# Changing a minibinder against a DUF29 protein

The target is a protein containing DUF29, a domain of unknown function. Its binding site is mostly helical, with both hydrophobic and charged patches.

Target sequence: MSKLTTPPDRFAQGWLDQLDGRTGIAQTMRERWQALTDDLGGASRLSYQQRSLVSRVLWLEHHLIEQERALAAGGDFDSGKWVQSCNALSGIFSKLGLDRQARDVSLADLINRAKP

Starting binder, 93 residues: GDDDDDDAAEEVARLERAAELQVNGYVSKNSDDVEAVEKEFKKLAKNLASPEEKKRMDKQAEKAKKQGPQDYIAVLGAFMMVLVRQLIARLLS

Predicted structure:
Amino acid sequence: MSKLTTPPDRFAQGWLDQLDGRTGIAQTMRERWQALTDDLGGASRLSYQQRSLVSRVLWLEHHLIEQERALAAGGDFDSGKWVQSCNALSGIFSKLGLDRQARDVSLADLINRAKP
Amino acid sequence: GDDDDDDAAEEVARLERAAELQVNGYVSKNSDDVEAVEKEFKKLAKNLASPEEKKRMDKQAEKAKKQGPQDYIAVLGAFMMVLVRQLIARLLS
Repeated sequence: MSKLTTPPDRFAQGWLDQLDGRTGIAQTMRERWQALTDDLGGASRLSYQQRSLVSRVLWLEHHLIEQERALAAGGDFDSGKWVQSCNALSGIFSKLGLDRQARDVSLADLINRAKP
Repeated sequence: GDDDDDDAAEEVARLERAAELQVNGYVSKNSDDVEAVEKEFKKLAKNLASPEEKKRMDKQAEKAKKQGPQDYIAVLGAFMMVLVRQLIARLLS
């Protein structure tokens, strides 16, 4: 049975189930899925709509990270696509209530924790 | 332990997501204020980037600046995310 080795270029429902579980990217997606669903009170409490939105968050995050990595390596970067993805992600987090529930760690605090 | 490894990886994912929200929110809120975004990027780069990384980022940022202020702000935002992901990886390694 043929499985995906990376998240697809276009979002499709069920893409997470199509990933080859032996790959490092599938393990990363499982970890990110677990972290997000935990913040939402656990996977068993999610509606179908919420589970669908979680799936899209993971897809968007993957592609944002890939775009950022390509930029850092000196590669091509589509600013409009990056902004669209960020806006889509922000809209989904608002629908999930994460922008009001999670106490985000400030960037200043993270920098201070990293100082020797 | 393998349970400790799972907790660390989940914490990395959680912190990266929180940082993503803050950086994206900051860039969106200041989309008309190139100086504000520039200042924040320089602060992060000063604290988090090696001199060689900073030179590379500055070179690419200047190229984006020639394309327009929206391209410039987006590149700066993306570089801020690169630096923050590296920071989080260091904190939890």

Binder helix 1 runs past target Arg32, Glu61 and Phe93. Helix 4 covers target Glu68, Trp82 and Leu110, while helices 2 and 3 reach target Ile111 and Leu71, respectively.

All structures here are predicted, and every binding outcome is computed from their interfaces rather than measured. Each mutant is made from, and compared with, the incumbent, the best design so far.

## A19L, N47Q, L48P and A74S

It would seem that these changes leave predicted affinity far lower. In the incumbent, binder Ala74 rests on target Ser79 and Trp82, and binder Asn47 on target Ile111. The mutant cannot be docked reliably, so contacts offer no explanation, although proline may disrupt helix 2.

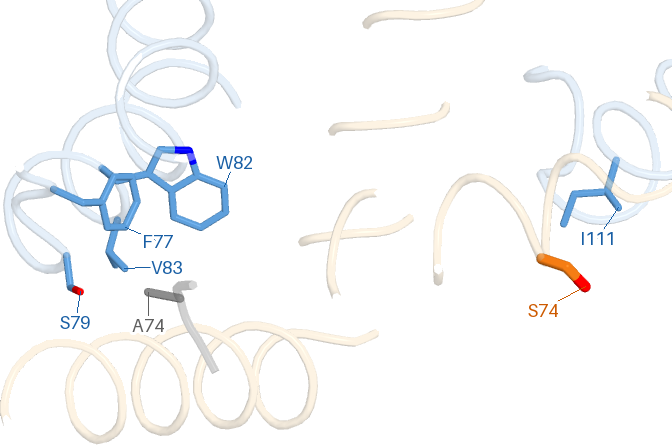
A74S, laid onto the earlier pose near target Ser79 and Trp82, with the old side chain gray, the new orange and target residues blue. Here and below, any dashes link polar atoms that lie close in one sampled model; the discussion ignores those that don't recur across predictions.

## R17K, D32G, Q60H and I88P

This mutant is predicted to bind less strongly than the incumbent. Binder Arg17 forms a salt bridge with target Glu61 and a hydrogen bond to the backbone of target Arg32; lysine keeps neither. Binder His60 loses glutamine's hydrogen bond to target Leu71, and Pro88, a helix breaker, gives up target Leu110. Any of these could contribute.

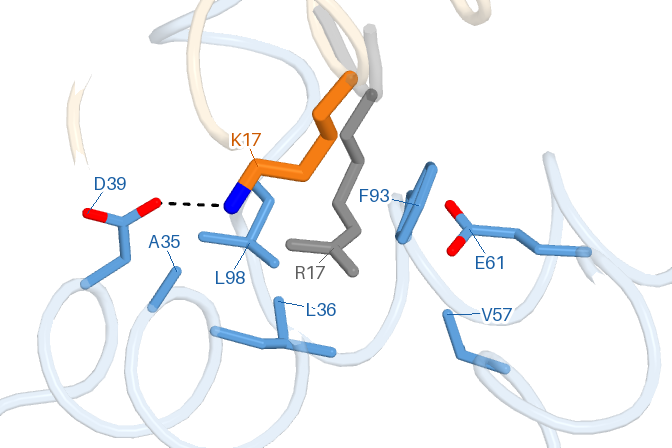
R17K near target Leu36, Glu61 and Phe93.

## R17N and F79M

The mutant keeps its predicted affinity but is not carried forward. In helix 1, binder Asn17 replaces the salt bridge to target Glu61 with a hydrogen bond and still touches target Phe93. Binder Met79 meets target Leu71 as phenylalanine does. A positive charge at position 17 thus appears dispensable here.

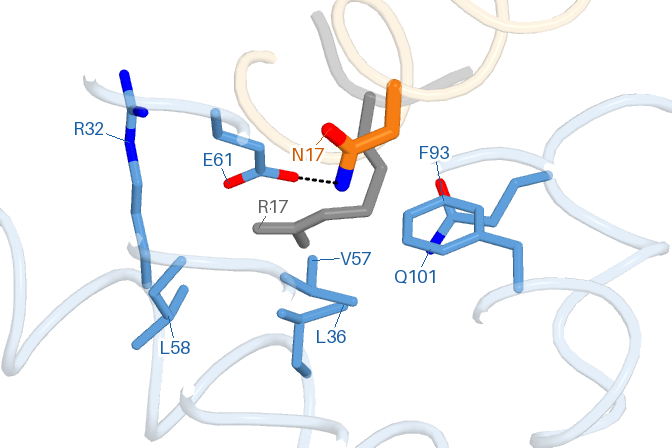
R17N beside target Glu61 and Phe93.

## Q22Y and L91A

Computed affinity is about maintained, and the incumbent stays. Binder Tyr22 trades a hydrogen bond to the backbone of target Val105 for packing against target Leu107, perhaps an even exchange. Binder Ala91, late in helix 4, drops leucine's contacts with target Arg113 and Ala114 without evident cost.

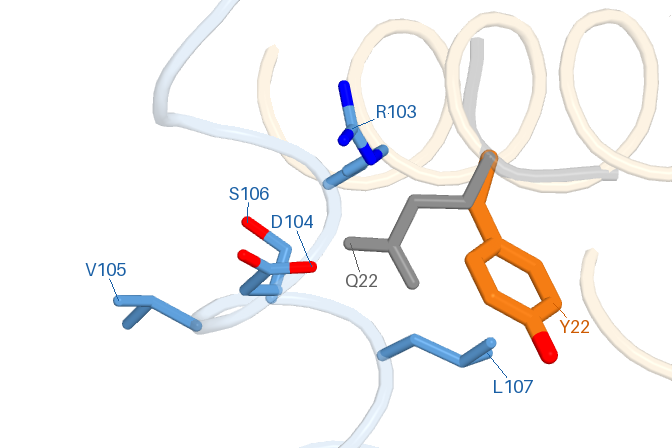
Q22Y near target Val105 and Leu107.

## V23A and L48K

Following these changes, modelled binding is reduced. Binder Val23 in helix 1 sits against target Leu107, which alanine no longer reaches. In helix 2, binder Lys48 loses leucine's faint contact with target Ile111. Stripping hydrophobic cover from these target side chains is a plausible cause.

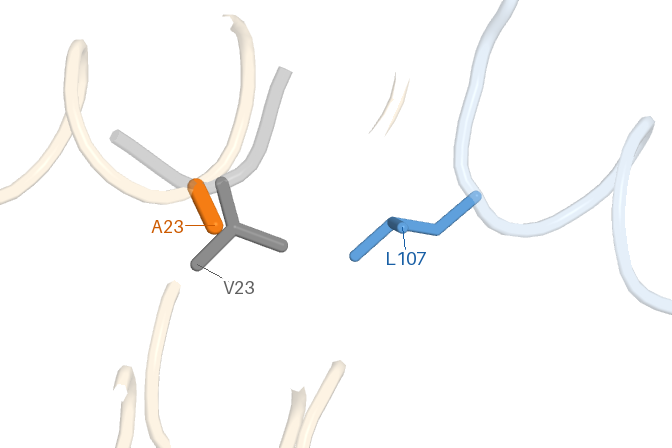
V23A beside target Leu107.

## N47L and L92V

It would seem that this pair raises predicted affinity, and the mutant becomes the incumbent. The contacts do not explain why. Binder Leu47 only grazes target Ile111 and Lys115, whereas asparagine rests on that isoleucine, and binder position 92 has no lasting target contact with either side chain.

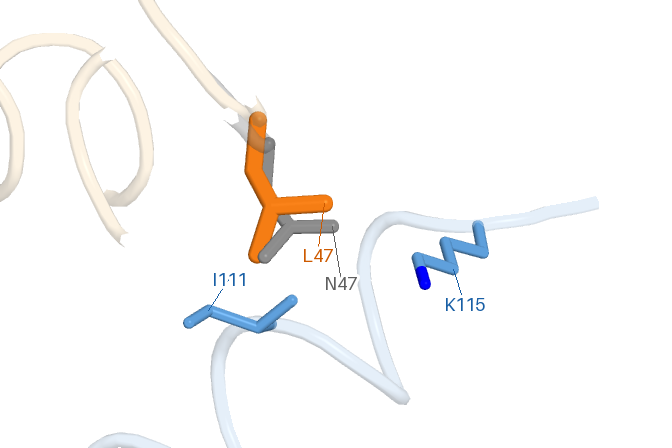
N47L near target Ile111 and Lys115.

## R17S, E20K, Q22M and Q60I

This mutant is expected to bind less strongly than the incumbent. Binder Lys20 gains a salt bridge with target Glu68, but Ser17 keeps only a hydrogen bond to target Glu61 and contact with Phe93. Binder Met22 and Ile60 cannot reproduce glutamine's hydrogen bonds to the target backbone around Val105 and Leu71. The losses apparently outweigh the gain.

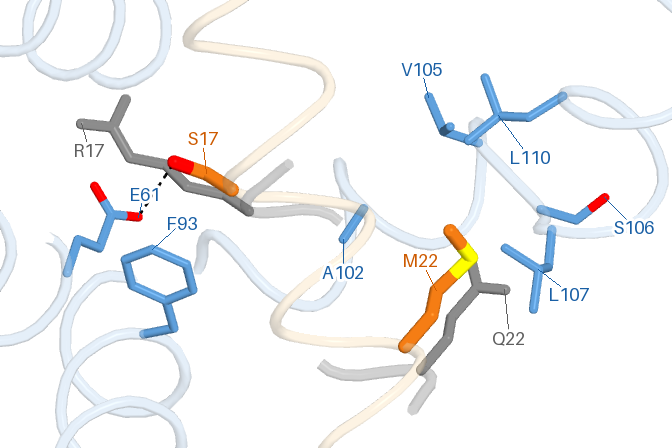
R17S and Q22M with target Glu61, Phe93, Val105 and Leu107.

## L44I and V84A

The mutant roughly keeps its computed affinity, leaving the incumbent in place. Binder position 44, in helix 2, slips off target Ile111, and both new side chains merely brush target Leu107. The original packing at these two positions seems to contribute little.

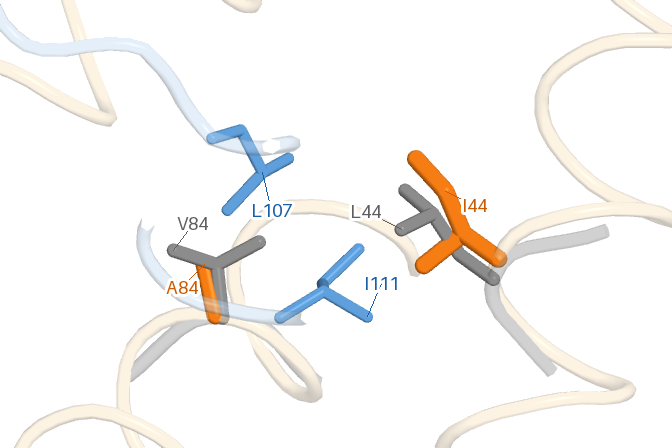
L44I and V84A near target Leu107 and Ile111.

## R17F and A18E

Predicted affinity decreases relative to the incumbent. Binder Phe17 fits among target Leu36, Val57 and Phe93 but offers target Glu61 no polar partner. Binder Glu18 loosens alanine's contact with target Ala102 and Val105, nonpolar neighbours that probably suit a charge poorly.

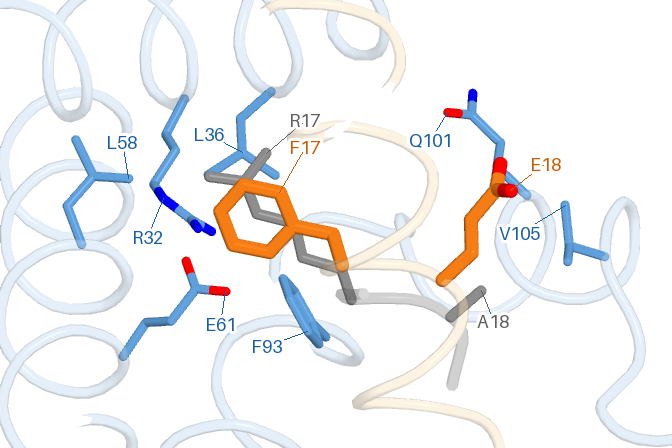
R17F and A18E among target Leu36, Glu61, Phe93 and Val105.

## E10I and R85E

Following these changes, modelled binding is enhanced, and both are carried forward. Binder Ile10 keeps contact with target Gln34 and Ala35 while removing a negative charge near target Asp38, which may relieve repulsion. In helix 4, binder Glu85 switches salt-bridge partners from target Glu68 to Arg69, though it now faces the like charge of Glu68. Neither change is tested alone.

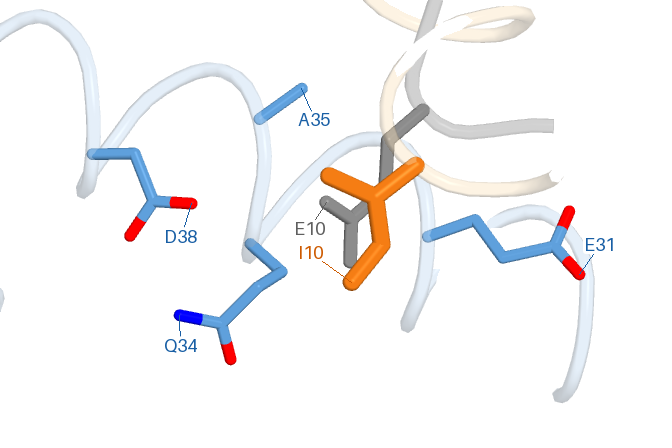
E10I beside target Gln34, Ala35 and Asp38.

## L21I, N24I, E85R and L91A

It would seem that this set leaves predicted affinity higher, making it the incumbent. Binder Ile21 keeps target Phe93 and now reaches Leu98, Asp99 and Ala102. Binder Ile24 adds target Leu89 to its contact with Cys86, so helix 1 covers more hydrophobic surface, a likely benefit. Binder Arg85 restores the bridge to target Glu68, and Ala91 still touches target Leu110 and Arg113.

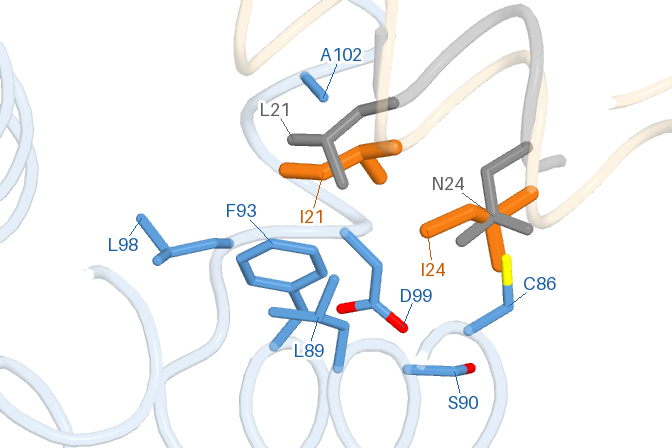
L21I and N24I against target Cys86, Leu89, Phe93 and Leu98.

## Q22Y and Q60I

This mutant is predicted to bind less strongly than the incumbent. Binder Gln60, in helix 3, hydrogen-bonds to the backbone of target Leu71, Gly74 and Gly75, which an isoleucine side chain cannot do. Binder Tyr22 again exchanges backbone bonds for packing on target Leu107. Since Q22Y was tolerated earlier, in a different background, Q60I is the likelier cause.

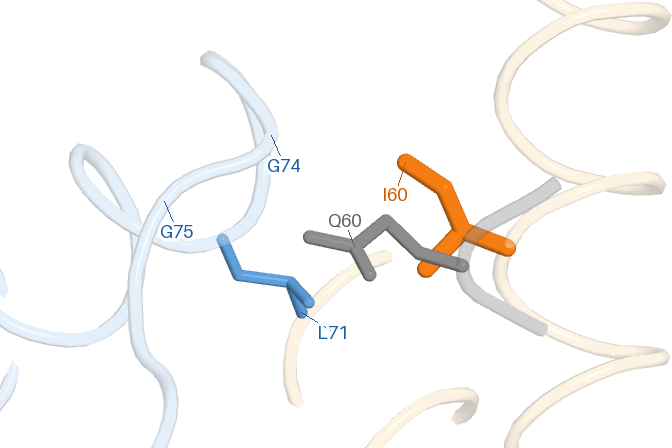
Q60I near target Leu71, Gly74 and Gly75.

## A74G and M81Y

The mutant loses much of its computed affinity. Binder Gly74 lacks the methyl group that rests on target Ser79 and Trp82, and may also destabilize helix 4. Binder Tyr81 keeps target Trp82 but exchanges Glu68 for Leu64. Binder residues 9 and 10 lose their contacts too, suggesting a wider disturbance.

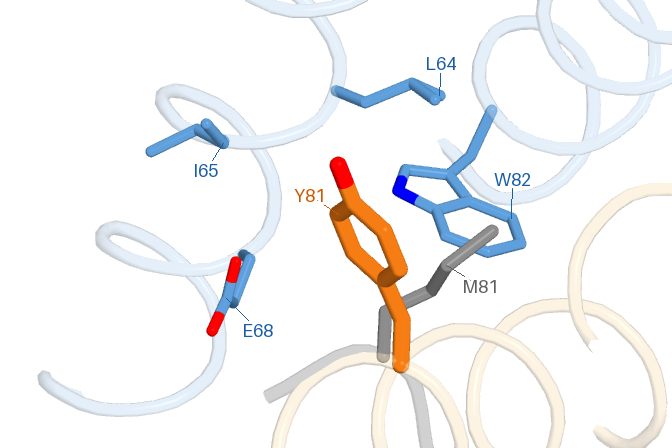
M81Y among target Leu64, Glu68 and Trp82.

## R17Y and I24V

Expected affinity decreases with these changes. Binder Tyr17 hydrogen-bonds to target Asp39 and touches Leu98, but abandons Glu61, Phe93 and the Arg32 backbone. The shorter binder Val24 keeps target Cys86 yet loses Leu89. Either change could loosen helix 1.

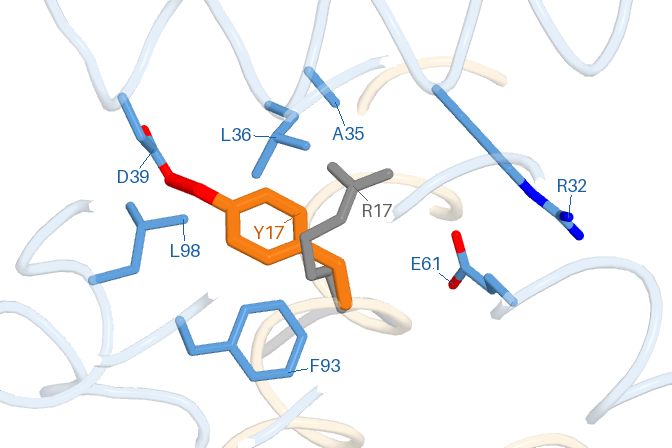
R17Y near target Leu36, Asp39, Glu61 and Leu98.

## A13E, R17S, E20K and A91L

Following these changes, modelled binding is greatly reduced. Binder Glu13 gains a salt bridge with target Arg32, and Leu91 regains target Ala114. However, binder Ser17 has no lasting contact, and Lys20 only skims target Ile65. Target Glu61 loses both binder neighbours, and the added contacts apparently cannot compensate.

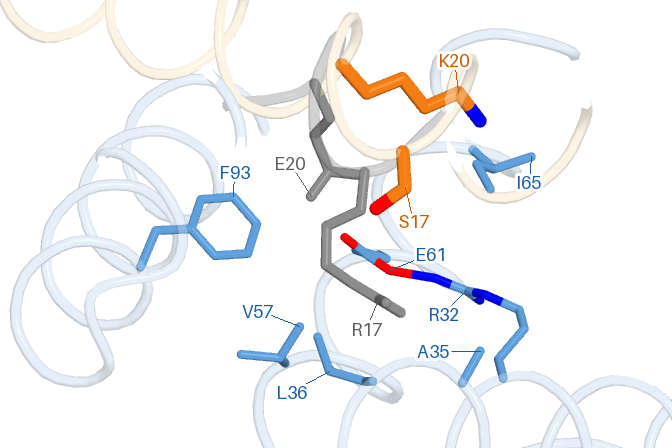
R17S and E20K near target Arg32, Glu61 and Ile65.

## E20L and F79L

It would seem that this pair leaves predicted affinity about where it was, so the incumbent stays. Binder Leu20 removes a like charge beside target Glu61 and nestles against target Leu64 and Phe93. That looks favorable, but binder Leu79 loses target Ala72 and other contacts fade, so the effects may cancel.

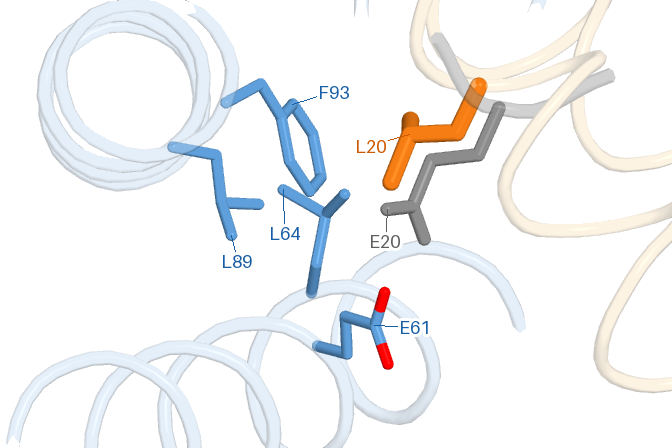
E20L among target Glu61, Leu64 and Phe93.

## R14E and A18G

This mutant is expected to bind less strongly than the incumbent. Binder Glu14 places a negative charge near target Asp38 and Asp39, where repulsion is likely. Binder Gly18 loses target Ala102 and scarcely meets Val105. The unchanged binder Arg17 also swaps target Glu61 for Asp39.

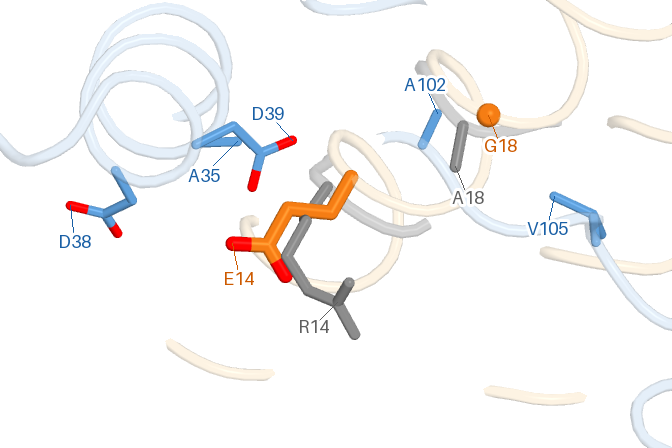
R14E and A18G near target Asp38, Asp39, Ala102 and Val105.

## R14S, D71M, R85Y and R90P

The mutant suffers a large loss of predicted affinity, and its pose shifts. Binder Met71 loses aspartate's hydrogen bond to target Ser79, Tyr85 loses the bridge to target Glu68, and Pro90 leaves target Ala114 while probably distorting helix 4. Binder Ser14, like arginine, makes little contact. No single cause can be isolated.

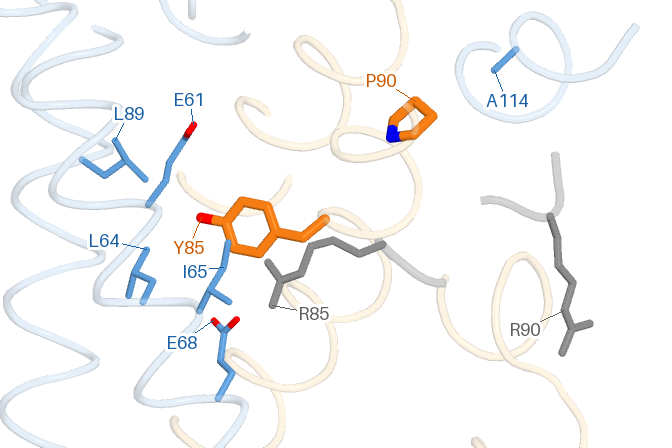
R85Y and R90P with target Ile65, Glu68 and Ala114.

## What this target wants from a binder

The best design carries E10I, L21I, N24I, N47L, L91A and L92V, with binder Arg85 restored. It is predicted to bind far more strongly than the start, through a confidently modelled interface.

Final sequence: GDDDDDDAAIEVARLERAAEIQVIGYVSKNSDDVEAVEKEFKKLAKLLASPEEKKRMDKQAEKAKKQGPQDYIAVLGAFMMVLVRQLIARAVS

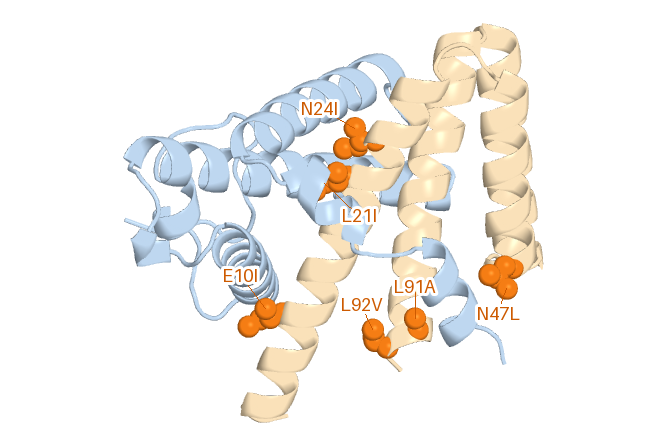
The final complex, with the target pale blue, the binder pale orange and side chains that differ from the start as orange spheres.

Because changes came in groups, preferences at single positions are inferences. Along binder helix 1, the predictions favor isoleucine at 21 and 24 against target Cys86, Leu89, Phe93 and Leu98, and at 10 beside target Ala35. They favor keeping binder Ala18 against target Val105, and retaining binder Val23.

Binder position 17 does well with arginine, which both pairs with target Glu61 and packs against target Phe93. Asparagine is tolerated, whereas mutants with lysine, serine or an aromatic there fare worse. Binder Gln60 appears to suit the exposed target backbone from Leu71 to Gly75. In helix 4, the predictions favor binder Ala74 and Met81 against target Trp82, and a salt bridge from position 85, with arginine in the best design.

The predictions disfavor acidic side chains near target Asp38 and Asp39, proline within the binder's helices, and glycine in place of the interface alanines.